Substitutions in a minibinder against CheW

The target is the chemotaxis protein CheW from Alphaproteobacteria: MSGIGQVVTLGVGDERFAVPVDRVQEILDRRRIARIPNAPAHVLGVIDVRGTGVSVVDLRVVLGLPAAEEDDATRIVVLWLETGRRRAQVALRTDRVFEVAALDGDRVEDVPEAQLLNWDKRLISGIGRRQGEFVTLLDLDRLFDALPESRTADPLDA

The starting design is a helical minibinder of 65 residues: SFMELIEELFVIYQALLEKYGGDDEVRFMKIVADYARANGLSEEQTKELFREMLQEKLDFLNRRR

Modelled complex:
Amino acid sequence: MSGIGQVVTLGVGDERFAVPVDRVQEILDRRRIARIPNAPAHVLGVIDVRGTGVSVVDLRVVLGLPAAEEDDATRIVVLWLETGRRRAQVALRTDRVFEVAALDGDRVEDVPEAQLLNWDKRLISGIGRRQGEFVTLLDLDRLFDALPESRTADPLDA
Amino acid sequence: SFMELIEELFVIYQALLEKYGGDDEVRFMKIVADYARANGLSEEQTKELFREMLQEKLDFLNRRR
Repeated sequence: MSGIGQVVTLGVGDERFAVPVDRVQEILDRRRIARIPNAPAHVLGVIDVRGTGVSVVDLRVVLGLPAAEEDDATRIVVLWLETGRRRAQVALRTDRVFEVAALDGDRVEDVPEAQLLNWDKRLISGIGRRQGEFVTLLDLDRLFDALPESRTADPLDA
Repeated sequence: SFMELIEELFVIYQALLEKYGGDDEVRFMKIVADYARANGLSEEQTKELFREMLQEKLDFLNRRR
């Protein structure tokens, strides 16, 4: 899909990922995450974003990568998810966030089959480059499908 | 210029962070939106301002101790 525009690039270990900048609500420093009982393994818990509970997903667990301790580079990226019915907020905990940038040539290639990790191809919408380095685009809508039936940030869903 | 707007807004944002003690107290998107409206920016220009301000915030966060 060419013409994705700018992205926010994320780091997890030595791997680089991106999300469309238009889906980003804000980027926060690390903070305490309140655990959710019976949440899927990749859901760390909930943070309070100005009175709204926002679920936090651990990108490392989702991607099947080794665990790592948080540090001063750890960021929480608050995102809008768009379902067919409502907008929802979710957050990603990531090892770091690099920049807002256009991908090289504003070019994104489809991943015919993500043979690296079959589960991960469901979370990948494409591959591009930034300053020559591979950057994997996350499929944010698939991330939402992987979350438990959640109370969203939408107050109308009381 | 557009770059001058970005620089002005980021100075304002930093001052608000200092006054109110951090990004928990400062509504990033609202500040950007209010400033864009005050300067008569189009919807497209407002999105661009947001993107540039997000980059400035990232530079700020990545330098914090």

The site lies mostly on CheW's strands. Target V21, V24, I27, V97 and V100 offer hydrophobic surface, accompanied by charged target residues E26, D29, R31, R50, R75 and E99. The binder meets them mainly with its third helix and the loop before its second helix. Below, residues belong to the binder unless marked as the target's. All structures and binding effects here are computed, not measured.

Design 1. Problem: V26 grazes target R50, L58 rests on target I27, V97 and E99, and N62 hydrogen-bonds to target R75 and the backbone of target V97. If V26A, L58F and N62L were the only differences from the start, would predicted binding remain the same? Solution: No, it would fall sharply, and the start remains the running best. No reliable complex emerges. Crowding at 58 or lost hydrogen bonds at 62 may contribute, but the effects cannot be separated.

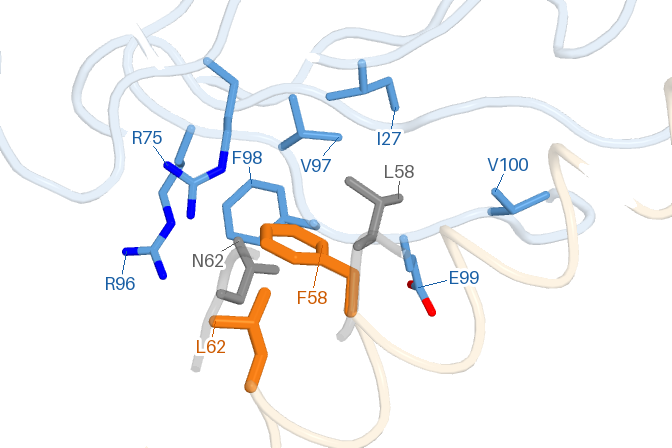
L58F and N62L are laid onto the earlier pose near target I27, R75 and V97, with old side chains gray, new ones orange and target residues blue. Each close-up shows one of several predicted models, with close polar atoms joined by dashes; the discussion ignores those that don't recur across predictions.

Design 2. Problem: D24 forms a salt bridge with target R31, while Q55 and K57 hydrogen-bond to the target backbone at V100 and I27, respectively. Would the D24G, Q55Y, K57V variant be preferred over the running best? Solution: No, the running best is predicted to bind far better. The variant cannot be placed with confidence, perhaps because it replaces several polar anchors at once.

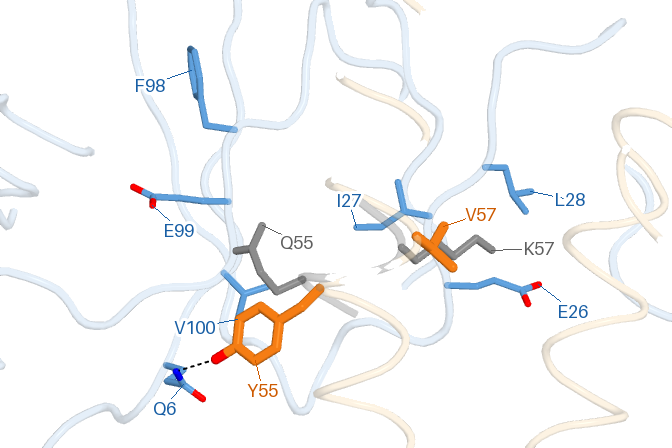
Q55Y and K57V are shown near target I27, E99 and V100.

Design 3. Problem: M29 touches target Q25, L61 lies against target I27 and R75, and N62 hydrogen-bonds to target R75 and V97. Is the M29W, L61E, N62Y variant a stronger binder? Solution: No, it is predicted to be much weaker. Its placement is uncertain, so contacts cannot show whether the added bulk or the added charge is responsible.

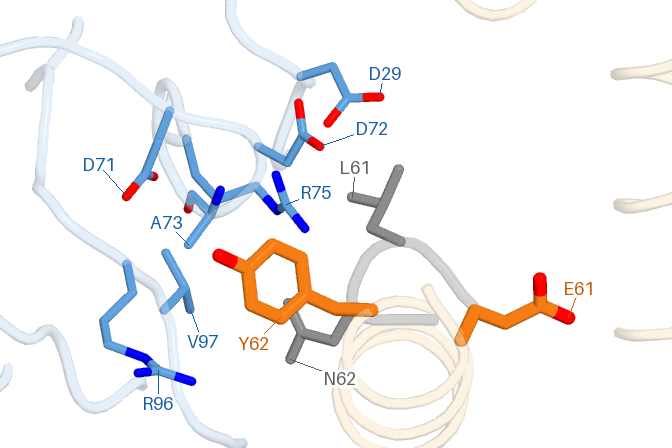
L61E and N62Y are laid onto the earlier pose near target D29, R75 and V97.

Design 4. Problem: R27, in the loop, lies against another arginine, target R50. Is binding diminished in the R27D variant? Solution: No; predicted binding is greatly enhanced, and R27D is carried forward. D27 still touches target R50 and now forms a salt bridge with it. Turning repulsion into attraction probably outweighs the aspartate's closeness to acidic target E26.

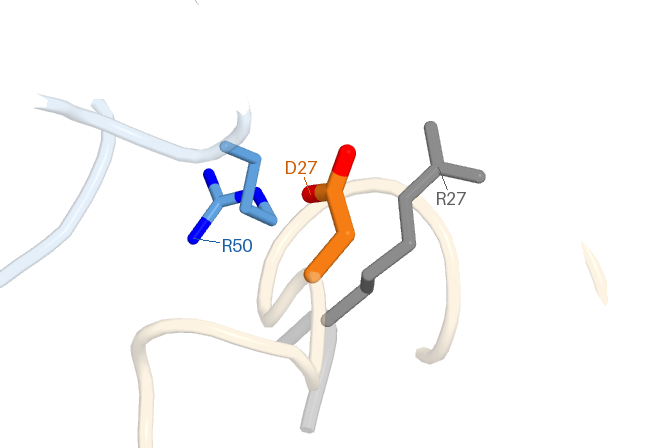
R27D is shown beside target R50.

Design 5. Problem: M29 now touches target Q25 and W80, L61 touches target D29 and R75, and R64 forms a salt bridge with target D29. If M29I, L61G and R64H were the only differences from the running best, would binding remain the same? Solution: No, it is expected to drop steeply. I29 keeps only target Q25, G61 scarcely reaches target R75, and H64 has no steady partner. N62 also loses its hydrogen bonds, suggesting that the end of the third helix loosens.

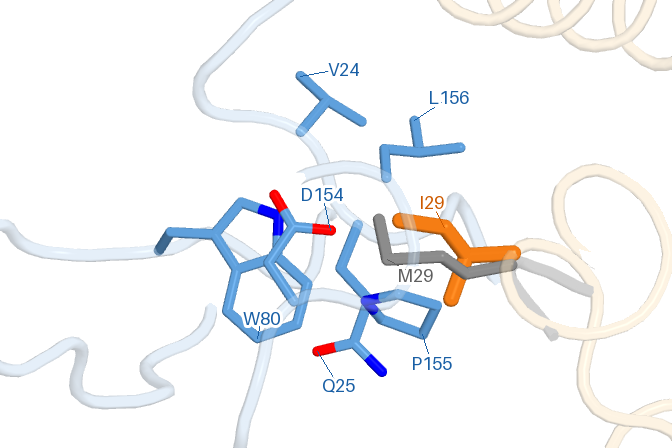
M29I is shown near target Q25 and W80.

Design 6. Problem: L58 sits against target I27, V97 and E99. Would the L58I variant be preferred for engaging the target? Solution: Yes, it is predicted to bind better, and L58I joins R27D in the running best. I58 has the same partners, while L61 regains contact with target I27. Isoleucine branches closer to the backbone, which may fit this surface better without adding volume.

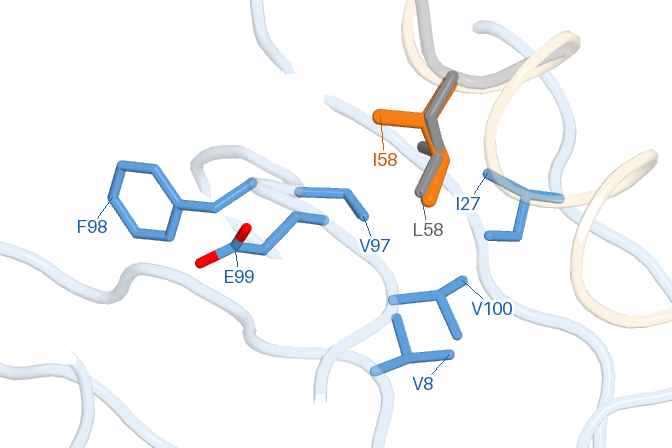
L58I is shown among target I27, V97 and E99.

Design 7. Problem: F10, in the first helix, has no steady target contact. Is the F10K variant a stronger binder? Solution: No, it is predicted to bind about as well, and the running best stands. K10 also lacks a partner, which probably explains the tolerance. Contacts come and go elsewhere with no clear net effect.

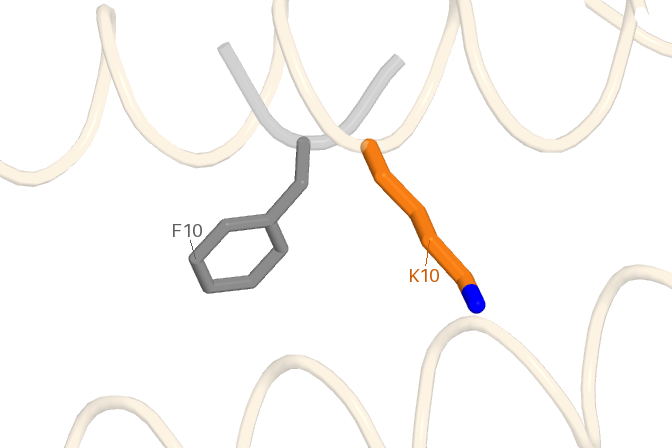
F10K is shown with no target residue close enough to draw.

Design 8. Problem: G22, in the loop, makes no lasting contact with CheW. Is binding diminished in the G22D variant? Solution: No, computed binding is about the same, and the running best is unchanged. In this setting the new carboxylate finds no steady partner, so it seems to add little.

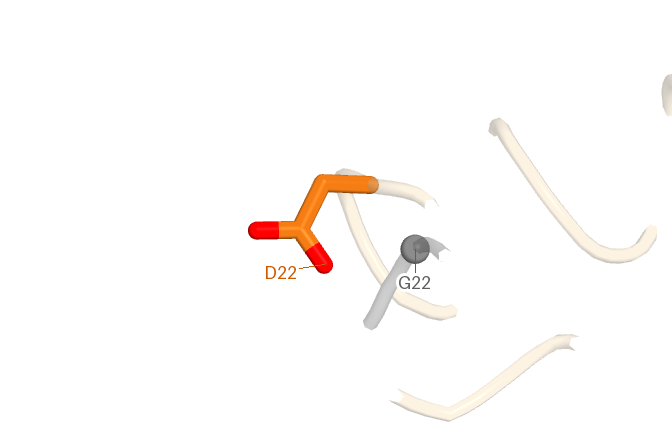
G22D is shown with no target residue in drawing range.

Design 9. Problem: V26 hydrogen-bonds through its backbone to target R50. If V26P were the only difference from the running best, would predicted binding remain the same? Solution: Yes, roughly, and the substitution is not kept. P26 preserves the bond while neighboring loop contacts rearrange. A contact made by the backbone plausibly has little need for valine's side chain.

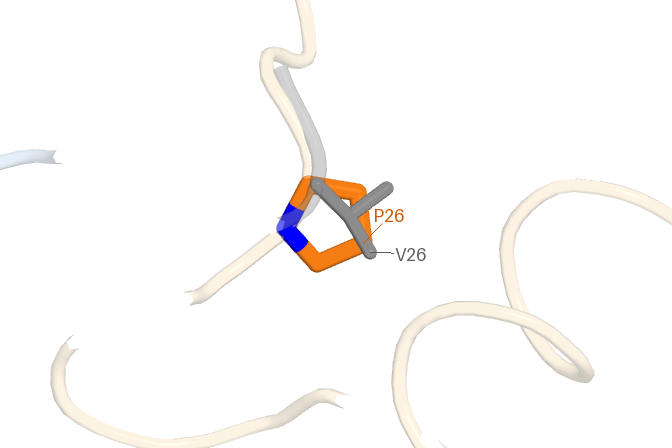
V26P is shown with no target residue near enough to include.

Design 10. Problem: F28, in the second helix, leans on target E26. Would the F28E variant be preferred over the running best? Solution: No, the running best is predicted to bind better. E28 gives up that packing and puts a negative charge near target E26. Repulsion between the two carboxylates is a likely cause.

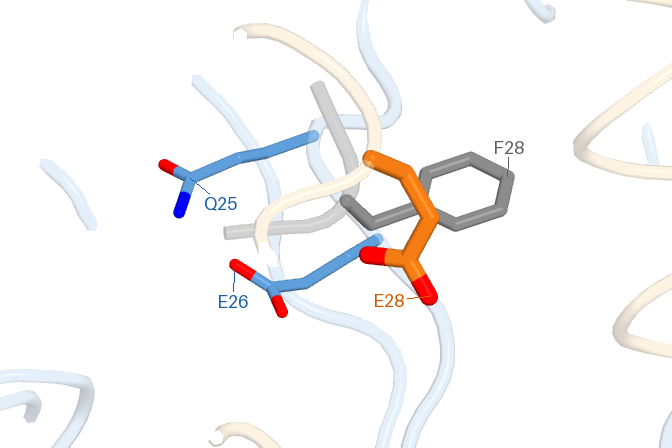
F28E is shown beside target Q25 and E26.

Design 11. Problem: L54, in the third helix, nestles against target V24 and I27. Is the L54D variant a stronger binder? Solution: No, it is predicted to be far weaker, with no dependable bound arrangement. Aspartate would have to shed water beside side chains that cannot offset its charge, so this position probably needs a hydrophobic residue.

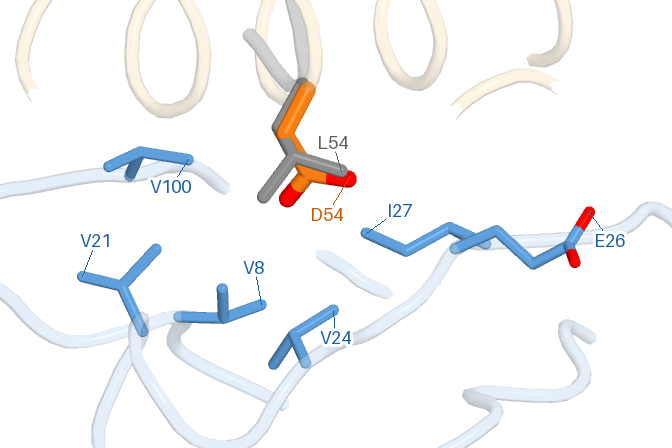
L54D is laid onto the earlier pose near target V24, I27 and V100.

Design 12. Problem: D24 makes a salt bridge with target R31. Is binding diminished in the D24E variant? Solution: No, modelled binding is about level, and the running best keeps D24. E24 preserves the bridge and also lies against target R31. Either acid appears to serve, despite the difference in length.

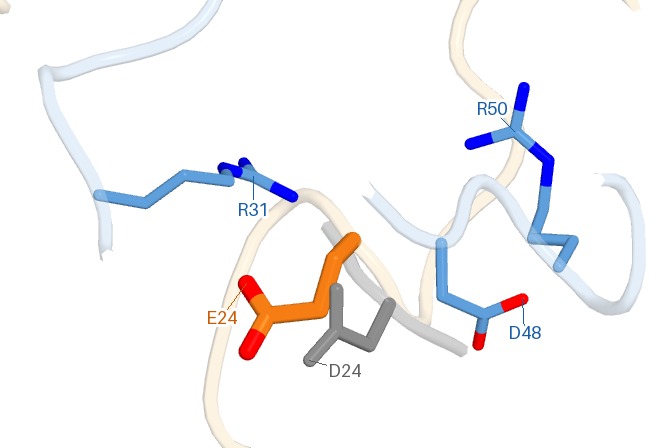
D24E is shown near target R31, D48 and R50.

Design 13. Problem: The V26 backbone and D27 side chain engage target R50, while L61 touches target I27, D29 and R75. If V26W, D27Q and L61E were the only differences, would predicted binding remain the same? Solution: No, it would decrease greatly. The binder shifts, W26 has no steady contact, and Q27 offers target R50 a hydrogen bond in place of a salt bridge. E61 pairs with target R75 but also approaches acidic target D29. The lost bridge and lost leucine packing may both matter, though neither is isolated.

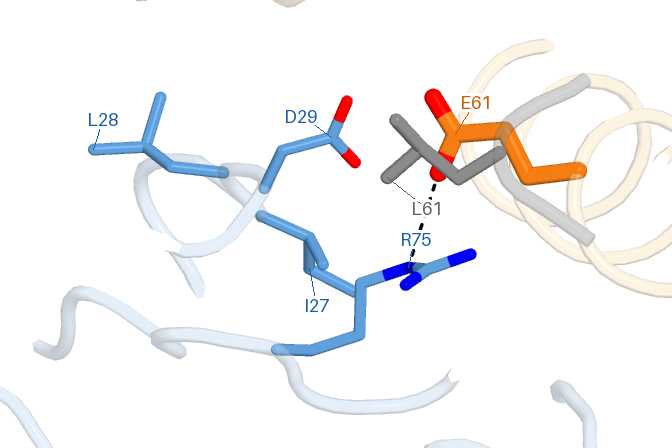
L61E is shown near target I27, D29 and R75.

Design 14. Problem: R51, in the third helix, rests on target Q6 and V21. Would the R51S variant be preferred over the running best? Solution: No; neither is predicted to bind appreciably better, so R51 stays. S51 hydrogen-bonds to target Q6, and F50 picks up contact with target V21, possibly making up for the shorter side chain.

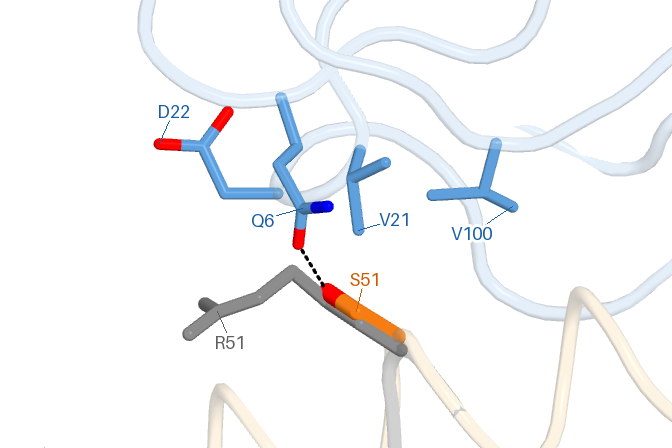
R51S is shown near target Q6, V21 and D22.

Design 15. Problem: D23 contacts target L28 and R50, M29 touches target Q25 and W80, and Q55 engages target E99 and V100. Is the D23S, M29E, Q55N variant a stronger binder? Solution: No, it is predicted to be weaker. S23 loses steady contact and E29 sits near acidic target D22, although N55 keeps the hydrogen bond to the backbone of target V100. The binder shifts, and D24 and D27 lose their salt bridges. That may explain the decline, but no single substitution can be blamed.

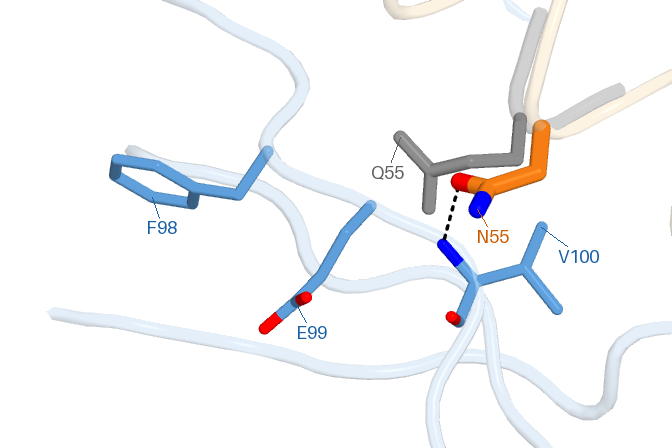
Q55N is shown near target F98, E99 and V100.

Design 16. Problem: F10 and G22 have no steady partners, and F28 lies against target E26. Is binding diminished in the F10K, G22D, F28L variant? Solution: No; predicted binding is enhanced, and all three enter the running best. K10 and L28 make no steady contact, but binder D22 now touches target L28 and D29, hydrogen-bonds to the latter's backbone, and forms a salt bridge with target R31. F10K and G22D each changed little alone, so F28L may let the loop settle where the aspartate is useful. Without a test of F28L alone, the credit belongs to the combination.

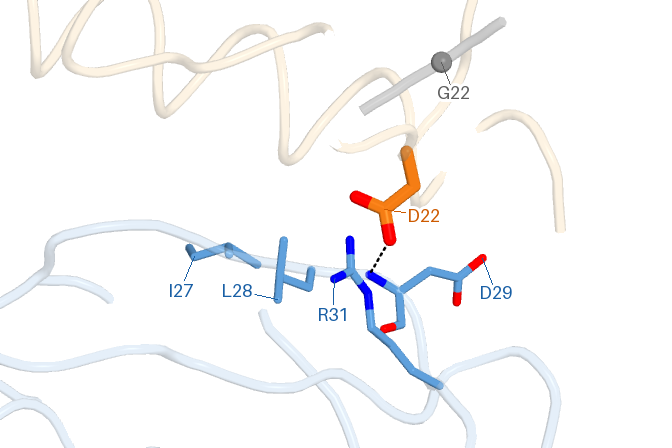
G22D is shown near target L28, D29 and R31, with the old binder laid onto the new pose.

Design 17. Problem: F50 touches target Q25, L54 meets target V24, I27 and V100, and L61 spans target I27, L28, D29 and R75. If F50L, L54F and L61V were the only differences, would predicted binding remain the same? Solution: No, it would be far weaker. L50 loses contact, F54 trades target V100 for target V21 and Q25, and V61 retains only target R75. Binder D22 also lets go of target L28 and D29. All three replacements are hydrophobic, which suggests that size and shape matter too.

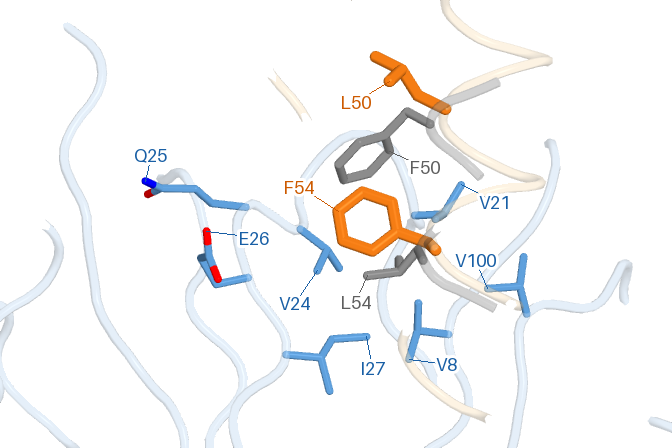
L54F and F50L are shown near target V21, V24, Q25 and I27.

Design 18. Problem: Q14, in the first helix, has no lasting target contact. Would the Q14N variant be preferred over the running best? Solution: No; their predicted binding is about equal, and Q14 stays. N14 also lacks a partner, so shortening this amide probably matters little to the interface.

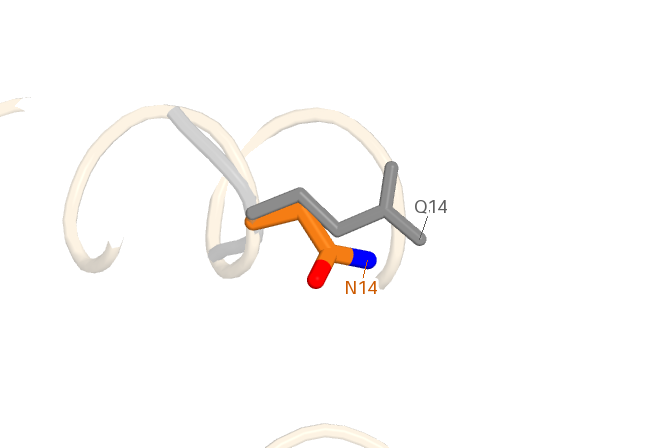
Q14N is shown with no target residue close enough to draw.

The overall best is design 16, which carries F10K, G22D, R27D, F28L and L58I and is predicted to bind far better than the start: SFMELIEELKVIYQALLEKYGDDDEVDLMKIVADYARANGLSEEQTKELFREMLQEKIDFLNRRR

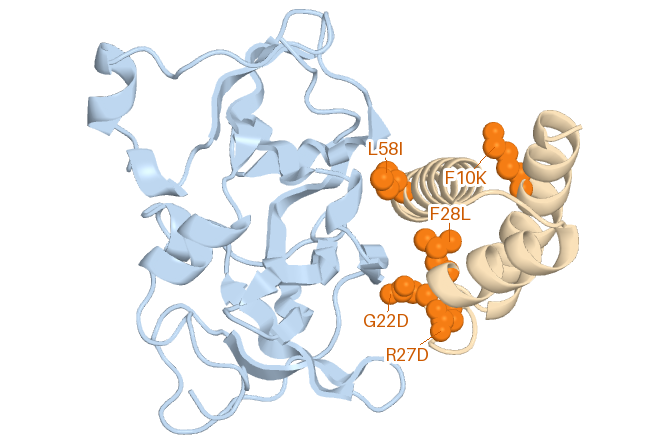
The final complex shows the target in pale blue and the binder in pale orange, with side chains that differ from the start as orange spheres.

Against this face of CheW, the predictions favor an acidic loop and a closely fitted hydrophobic helix. In the loop, the clearest preference is for aspartate at 27, opposite target R50. Either acid at 24 pairs with target R31, as does binder D22 when accompanied by K10 and L28. On the third helix, the favored set is L54, I58 and L61, all against target I27. Polar Q55, K57 and N62 hydrogen-bond to the target backbone, though they are changed only in groups, leaving their individual worth uncertain. Positions 10, 14, 26 and 51 tolerate the single substitutions tried.

The predictions disfavor a positive charge at 27 and an acid at 28 or 54. Every combination that replaces L61 or N62 also fares much worse in computed binding, so both are best retained.